# Editing a minibinder against a fungal terpene synthase domain protein

The target is a terpene synthase metal binding domain-containing protein from *Pyricularia oryzae*: MKGHKFRGLKIPVVLAHDDIYRRLSEGAPSGVQRRFARAMELYALGVAQHVQDFTESGLPCPQEMLETRRLSVGVAPLYHLVEYAHSIRLPDEVFEDPAIQTLERLGADMVIIEGCPFNMLAACRMSGQSAQEAFDTVGALLEESYYEWEETMRQVPARGGDVERDVQRYIKGIQDVVQANITWSFRSKRYLGVHAPEVRRTKKFDVMTHPPYLDKDMAELR

The starting design is a 64-residue minibinder: MSKSDYKIKIKKRAGFTVAILDLRADEEKIEKVFTLIADFLEEHGIDATEEDIDDLEDEIKEVL

This is the structural model for those sequences.
Amino acid sequence: MKGHKFRGLKIPVVLAHDDIYRRLSEGAPSGVQRRFARAMELYALGVAQHVQDFTESGLPCPQEMLETRRLSVGVAPLYHLVEYAHSIRLPDEVFEDPAIQTLERLGADMVIIEGCPFNMLAACRMSGQSAQEAFDTVGALLEESYYEWEETMRQVPARGGDVERDVQRYIKGIQDVVQANITWSFRSKRYLGVHAPEVRRTKKFDVMTHPPYLDKDMAELR
Amino acid sequence: MSKSDYKIKIKKRAGFTVAILDLRADEEKIEKVFTLIADFLEEHGIDATEEDIDDLEDEIKEVL
Repeated sequence: MKGHKFRGLKIPVVLAHDDIYRRLSEGAPSGVQRRFARAMELYALGVAQHVQDFTESGLPCPQEMLETRRLSVGVAPLYHLVEYAHSIRLPDEVFEDPAIQTLERLGADMVIIEGCPFNMLAACRMSGQSAQEAFDTVGALLEESYYEWEETMRQVPARGGDVERDVQRYIKGIQDVVQANITWSFRSKRYLGVHAPEVRRTKKFDVMTHPPYLDKDMAELR
Repeated sequence: MSKSDYKIKIKKRAGFTVAILDLRADEEKIEKVFTLIADFLEEHGIDATEEDIDDLEDEIKEVL
């Protein structure tokens, strides 16, 4: 089941899951095939580890959740489908660059934080934080990810010609995956799911998507 | 919360278009707001302009 819609994979993904994988293996450059296969392998390992951790441990702290969920969140295979879907042609050494790898990790982290905030909030609440403290903690992780993204973008080596264009297209693909997850969060009403007792009684919801007080613009609205 | 019990800002963070909401409303209004935001993000995504964002914020305020 696909949990997130990705705009760059518009050709009948729902109708052709097996067909898309067959087309990838037949039509994609060998580098794309290898990266997709490795990403799928790591995803499967991450899912197995996530199931085991849930079974044998309580909720970890938010930082541990990021570390354990980076593989199981499933964005890395999507990055390499972006390469195929947009005919991005990059030499293998681009994917060994530490800045590119950091952007890939930050994309995963942002999807984890924004796609599953209630698990992270619950971990904070179980550690004794108030509701506001939990929101502040999760929001700070997200703001740190945005800051690190901006800093990492400055570290991406400039390349010439078509390679530079395709590096920028690949980075845009990571951004598109993250952005699609934000869209899905509003479609799926995930932000409403844990407030059931008061919602059932009042039919009113309290919604806070991340803490405004780490954001200068929201502070001015006080 | 007071009579200005909602705070809504659509903004760019690290190039992403994000919605920051702190609001309390009945289910019908929240569903309309979420639909407006989801439709907007599907149409514009990362490419949303400041004018697009201002228009969305105005539409949301009309719902609330």

The binder initially presents two strands and a helix to a site that includes the target's hydrophobic M110, Y146, W149 and F186, charged R187 and K189, and C-terminal stretch. All structures and binding outcomes here come from computation, not experiment. Each mutant is compared with the parent sequence, the best design up to that point. Edited residues belong to the binder, and the partners they touch to the target.

## 1. What does T17->Y/D22->E do?

Computed binding goes down sharply. In the parent sequence, T17 hydrogen-bonds to target Q179 through the backbone, and D22 rests against M208. Both second-strand side chains grow and may crowd the interface, but the mutant cannot be placed reliably enough to tell.

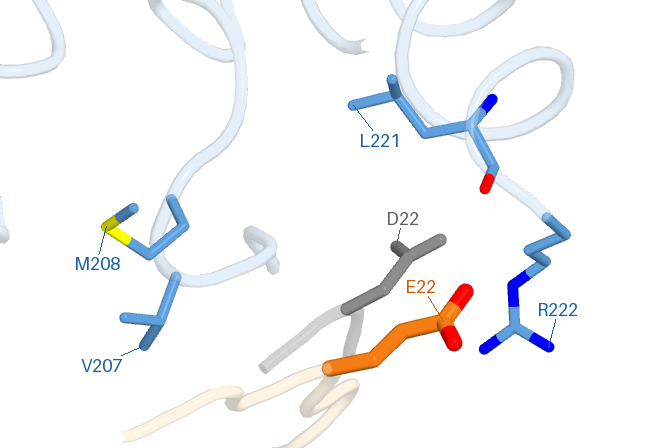
D22->E near target V207 and M208, with the old side chain gray, the new one orange and target residues blue. The close-ups each come from a single predicted structure, whose polar contacts are dashed; the text counts only contacts that most of the models share.

## 2. How does A38->S/I46->T fare?

Computed binding goes down. S38 hydrogen-bonds to target R187 but loses alanine's contact with F186, while T46 adds hydrogen bonds to K172 and D176. Binder A19 and L41 also lose touch with F186 and I182, respectively. The new polar bonds apparently do not repay the lost hydrophobic contact.

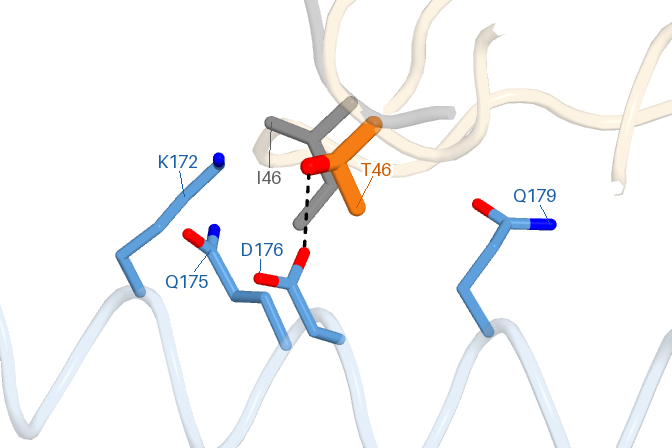
I46->T with target K172, Q175, D176 and Q179.

## 3. What follows from K11->T/R24->K?

Computed binding goes up, and this becomes the parent sequence. Position 11 trades a salt bridge with target D215 for a hydrogen bond and close contact with Y146. K24 keeps no lasting partner, where arginine paired with E198 and D206. The binder shifts, loosening its hold on the C-terminal stretch and bringing its K7 to target A131 and Q132. The new seating may explain the gain, though neither edit can be credited alone.

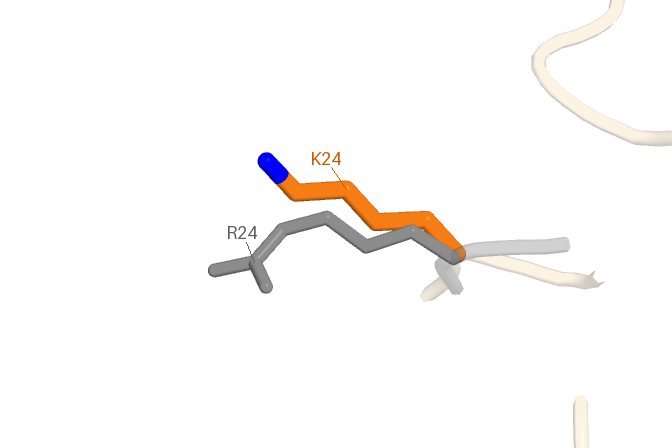
R24->K, with the old binder laid onto the new pose and no target residue near enough to draw.

## 4. What happens with A19->R/D22->E/E42->Q?

There is a large drop in computed binding. A19 lay against target F186, whereas the long, charged arginine finds no stable partner. D22, now touching L121 and paired with R125, becomes a glutamate that only grazes Q132. Q42 reduces a salt bridge with R187 to a hydrogen bond. The binder moves as well, and any of these losses could contribute.

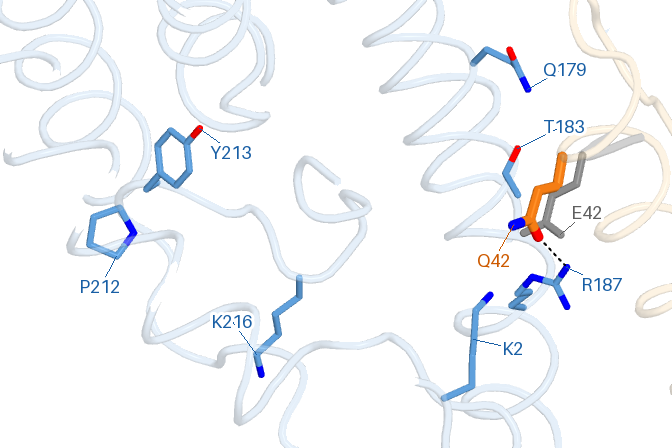
E42->Q with target Q179, T183 and R187.

## 5. Where does L21->S/E31->N lead?

It takes computed binding far down, leaving no trustworthy model of the complex. E31 formed a salt bridge with target K189, which neutral asparagine cannot make. L21 only brushed L121 and F186, so any harm from serine might lie in weakening the binder's own core.

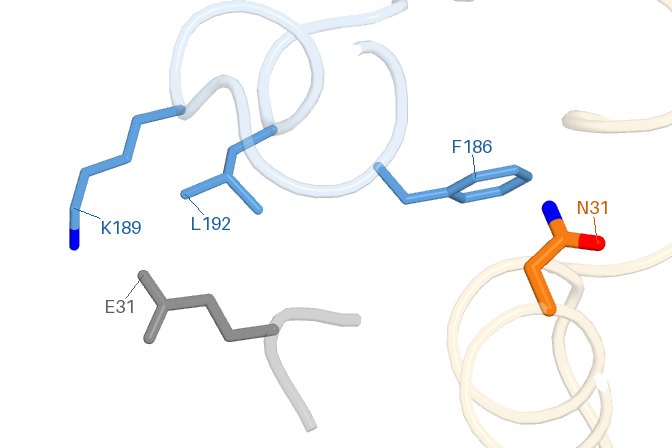
E31->N, laid onto the parent's pose, near target F186, K189 and L192.

## 6. What is the effect of T11->K/E31->D?

Computed binding goes down steeply. Restoring lysine removes threonine's hold on target Y146, while D31 keeps the K189 salt bridge but leaves L192. The binder shifts, and its K7 loses A131, Q132 and F135. This suggests that T11 helps seat the first strand, although the shorter acid at 31 may share the blame.

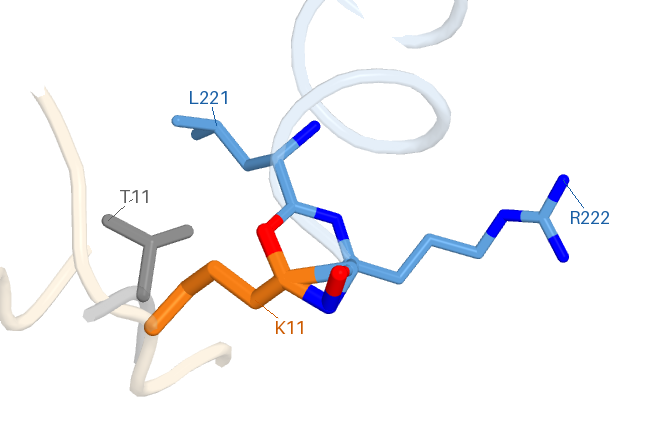
T11->K, with the old binder laid onto the new pose, near target L221 and R222.

## 7. How about I8->F/R13->V/E31->W?

Computed binding goes down by a wide margin, and the binder's placement becomes uncertain. R13 formed salt bridges with target E143 and E150, and E31 with K189. Hydrophobic replacements can make none of these, a plausible cost. I8 had only slight contact with F135.

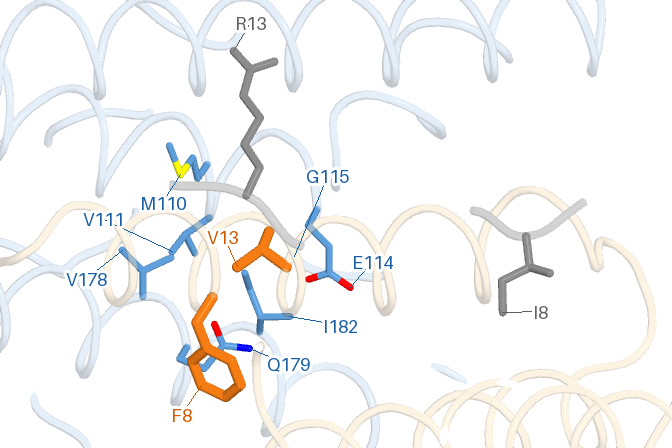
R13->V/I8->F, laid onto the parent's pose, with target M110, E114, V178 and I182.

## 8. What comes of F16->I/T17->V/A19->V?

With these edits computed binding goes up, and all three pass into the parent sequence. I16 keeps target M110, Q175 and V178 but gives up Y146 and W149. V17 preserves the backbone hydrogen bond to Q179, V19 stays against F186, and binder K9 gains a salt bridge with E143. Isoleucine and valine favor strands and may together steady this one against the hydrophobic surface.

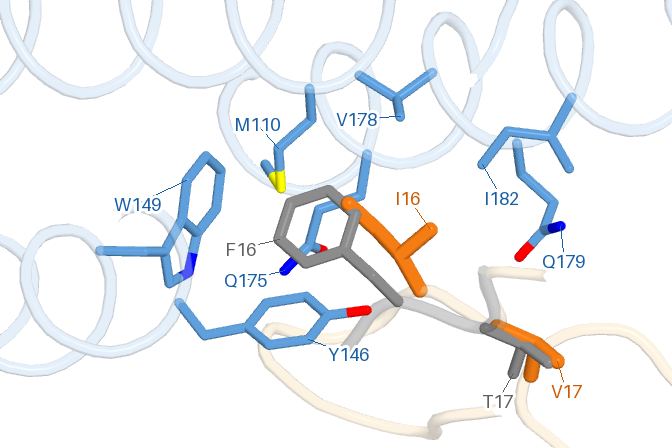
F16->I/T17->V among target M110, Y146, W149, V178 and Q179.

## 9. What does I8->Q/A14->S change?

Computed binding goes down heavily, with no dependable arrangement of the chains. A14, in the loop between the strands, sat against target Y146 and W149, where a polar hydroxyl may fit poorly. I8 scarcely reached F135, so glutamine might instead disturb the binder's fold.

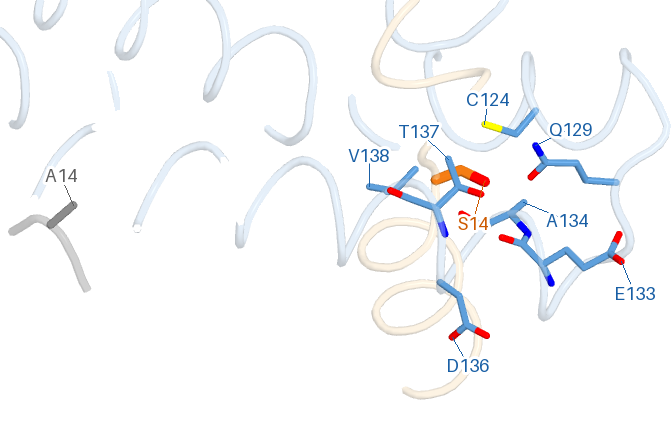
A14->S, laid onto the parent's pose, with target E133, A134, T137 and V138.

## 10. How does I16->Y/K24->Y turn out?

The result is a large fall in computed binding. Y16 reaches target Y146 and W149, as phenylalanine once did, and position 24 still has no regular partner. However, binder T11 loses Y146 and binder V18 loses L142. Tyrosine, slightly longer and more polar than phenylalanine, may gain its contacts at its neighbors' expense.

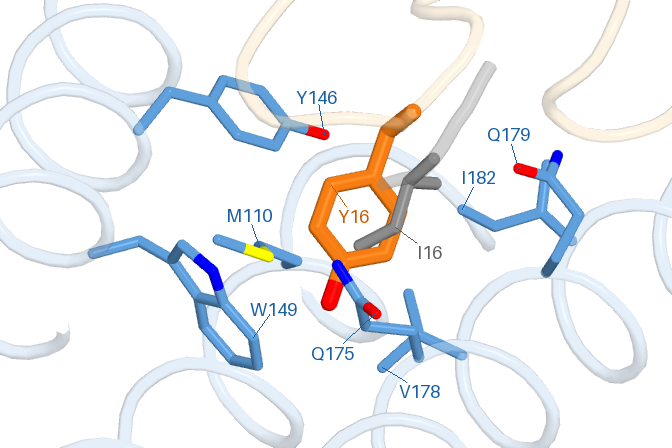
I16->Y among target M110, Y146, W149, Q175 and V178.

## 11. What about A14->R/I30->M/E42->D?

Computed binding goes a long way down, and the modelled complex is unreliable. Arginine may be too large for alanine's place beside target Y146 and W149, and aspartate too short to pair with R187 as E42 did. Methionine replaces an isoleucine that touched L192. Their separate effects are unknown.

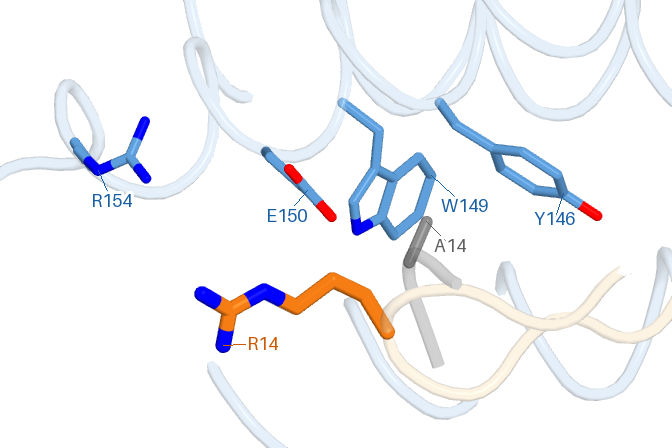
A14->R near target Y146, W149, E150 and R154.

## 12. What does I30->F/E31->R bring?

Computed binding stays about level, and the parent sequence is kept. Position 30 moves from target L192 to V194, another hydrophobic partner. R31 gives up the K189 salt bridge and lies along R190. That bridge therefore seems dispensable, at least alongside F30, which cautions against blaming earlier drops on its loss alone.

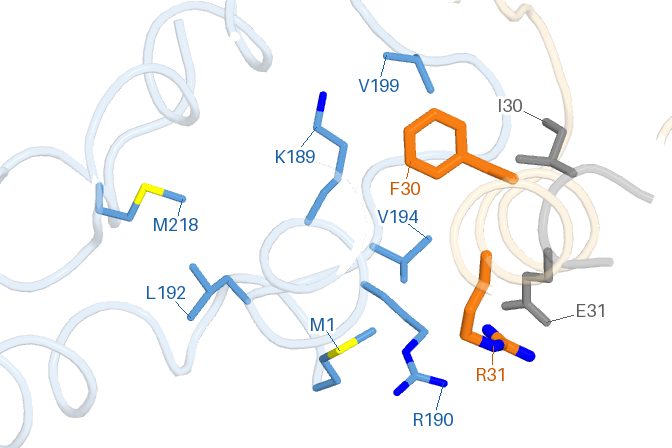
I30->F/E31->R near target K189, R190, L192 and V194.

## 13. What results from I20->L/A38->K?

Down goes computed binding, by a large amount, and no convincing placement emerges. I20 nestled among target F135, V138 and L142, where leucine's different branching could matter. A38 touched F186 and R187, so lysine may bring both crowding and charge repulsion.

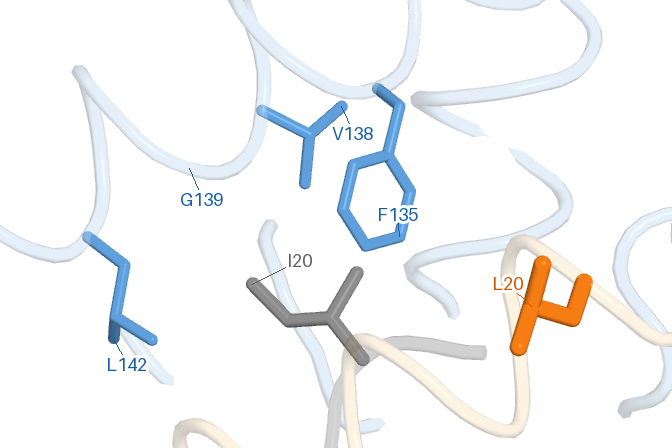
I20->L, laid onto the parent's pose, with target F135, V138 and L142.

## 14. How does R13->W/D39->R compare?

Computed binding goes down greatly, and where the binder sits is unclear. Tryptophan cannot replace R13's salt bridges with target E143 and E150. D39 paired with R187, which another arginine would tend to repel. Lost charge pairing is a likely explanation.

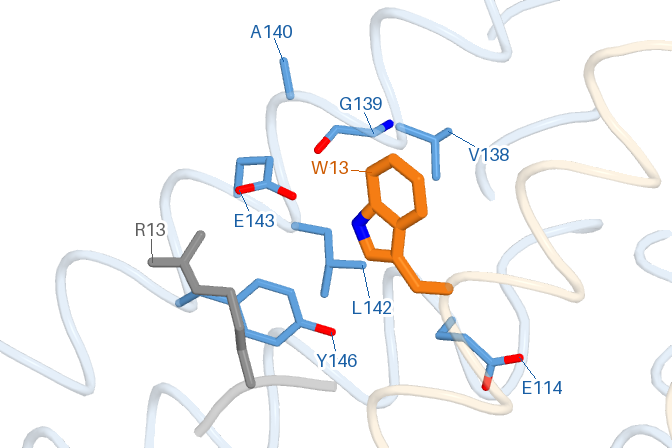
R13->W, laid onto the parent's pose, near target L142, E143 and Y146.

## 15. What happens with A25->S/I37->L?

Computed binding is essentially unchanged, so the parent sequence stands. Neither residue at loop position 25 holds the target, and leucine meets target F186 as isoleucine did.

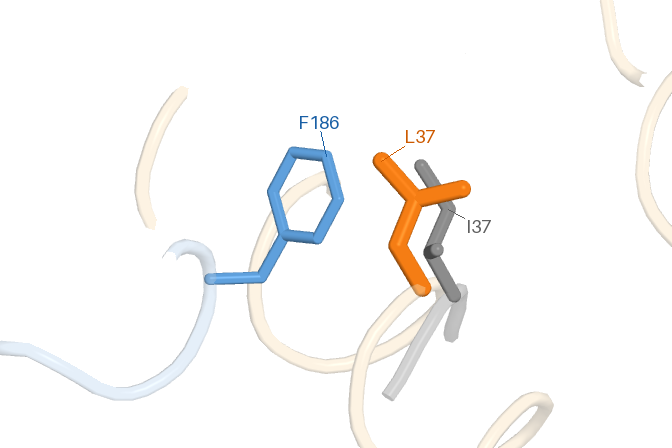
I37->L beside target F186.

## What does this target want from a binder?

The best design carries K11->T/R24->K/F16->I/T17->V/A19->V, and its computed binding is above that of the start: MSKSDYKIKITKRAGIVVVILDLKADEEKIEKVFTLIADFLEEHGIDATEEDIDDLEDEIKEVL

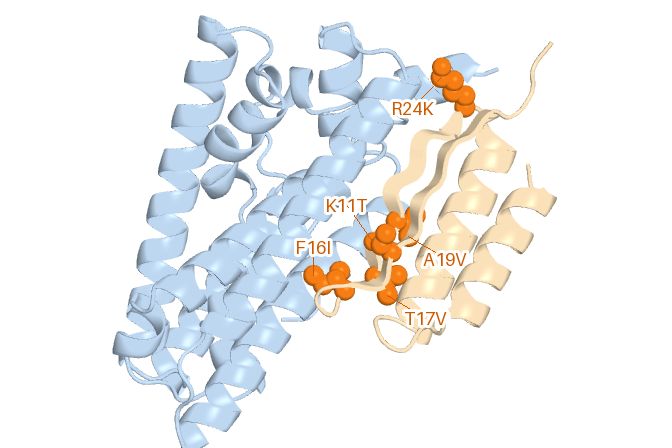
The final complex, with the target pale blue, the binder pale orange and side chains changed from the start as orange spheres.

Its interface is confidently modelled, though edits always came in groups, so preferences at single positions are inferences.

The predictions favor a hydrophobic, β-branched second strand: binder I16 against target M110 and V178, V18 against L142 and I182, V19 against F186, and I20 against F135, V138 and L142. Target Y146 appears to suit a short hydrogen-bonding T11 and a small A14. The binder's helix covers target F186 with F34, a small A38 and isoleucine or leucine at 37, while its L41 meets I182.

Around this patch, the predictions favor complementary charges: binder K9 and R13 facing target E143, with R13 also reaching E150, and binder D39 and E42 facing target R187. Binder positions 25, 30 and 31 allow some variation.

The changes to avoid, on these predictions, are removing those complementary charges, placing polar or bulky side chains at 14, 19 or 38, and adding a large ring at 16 that may displace neighboring contacts.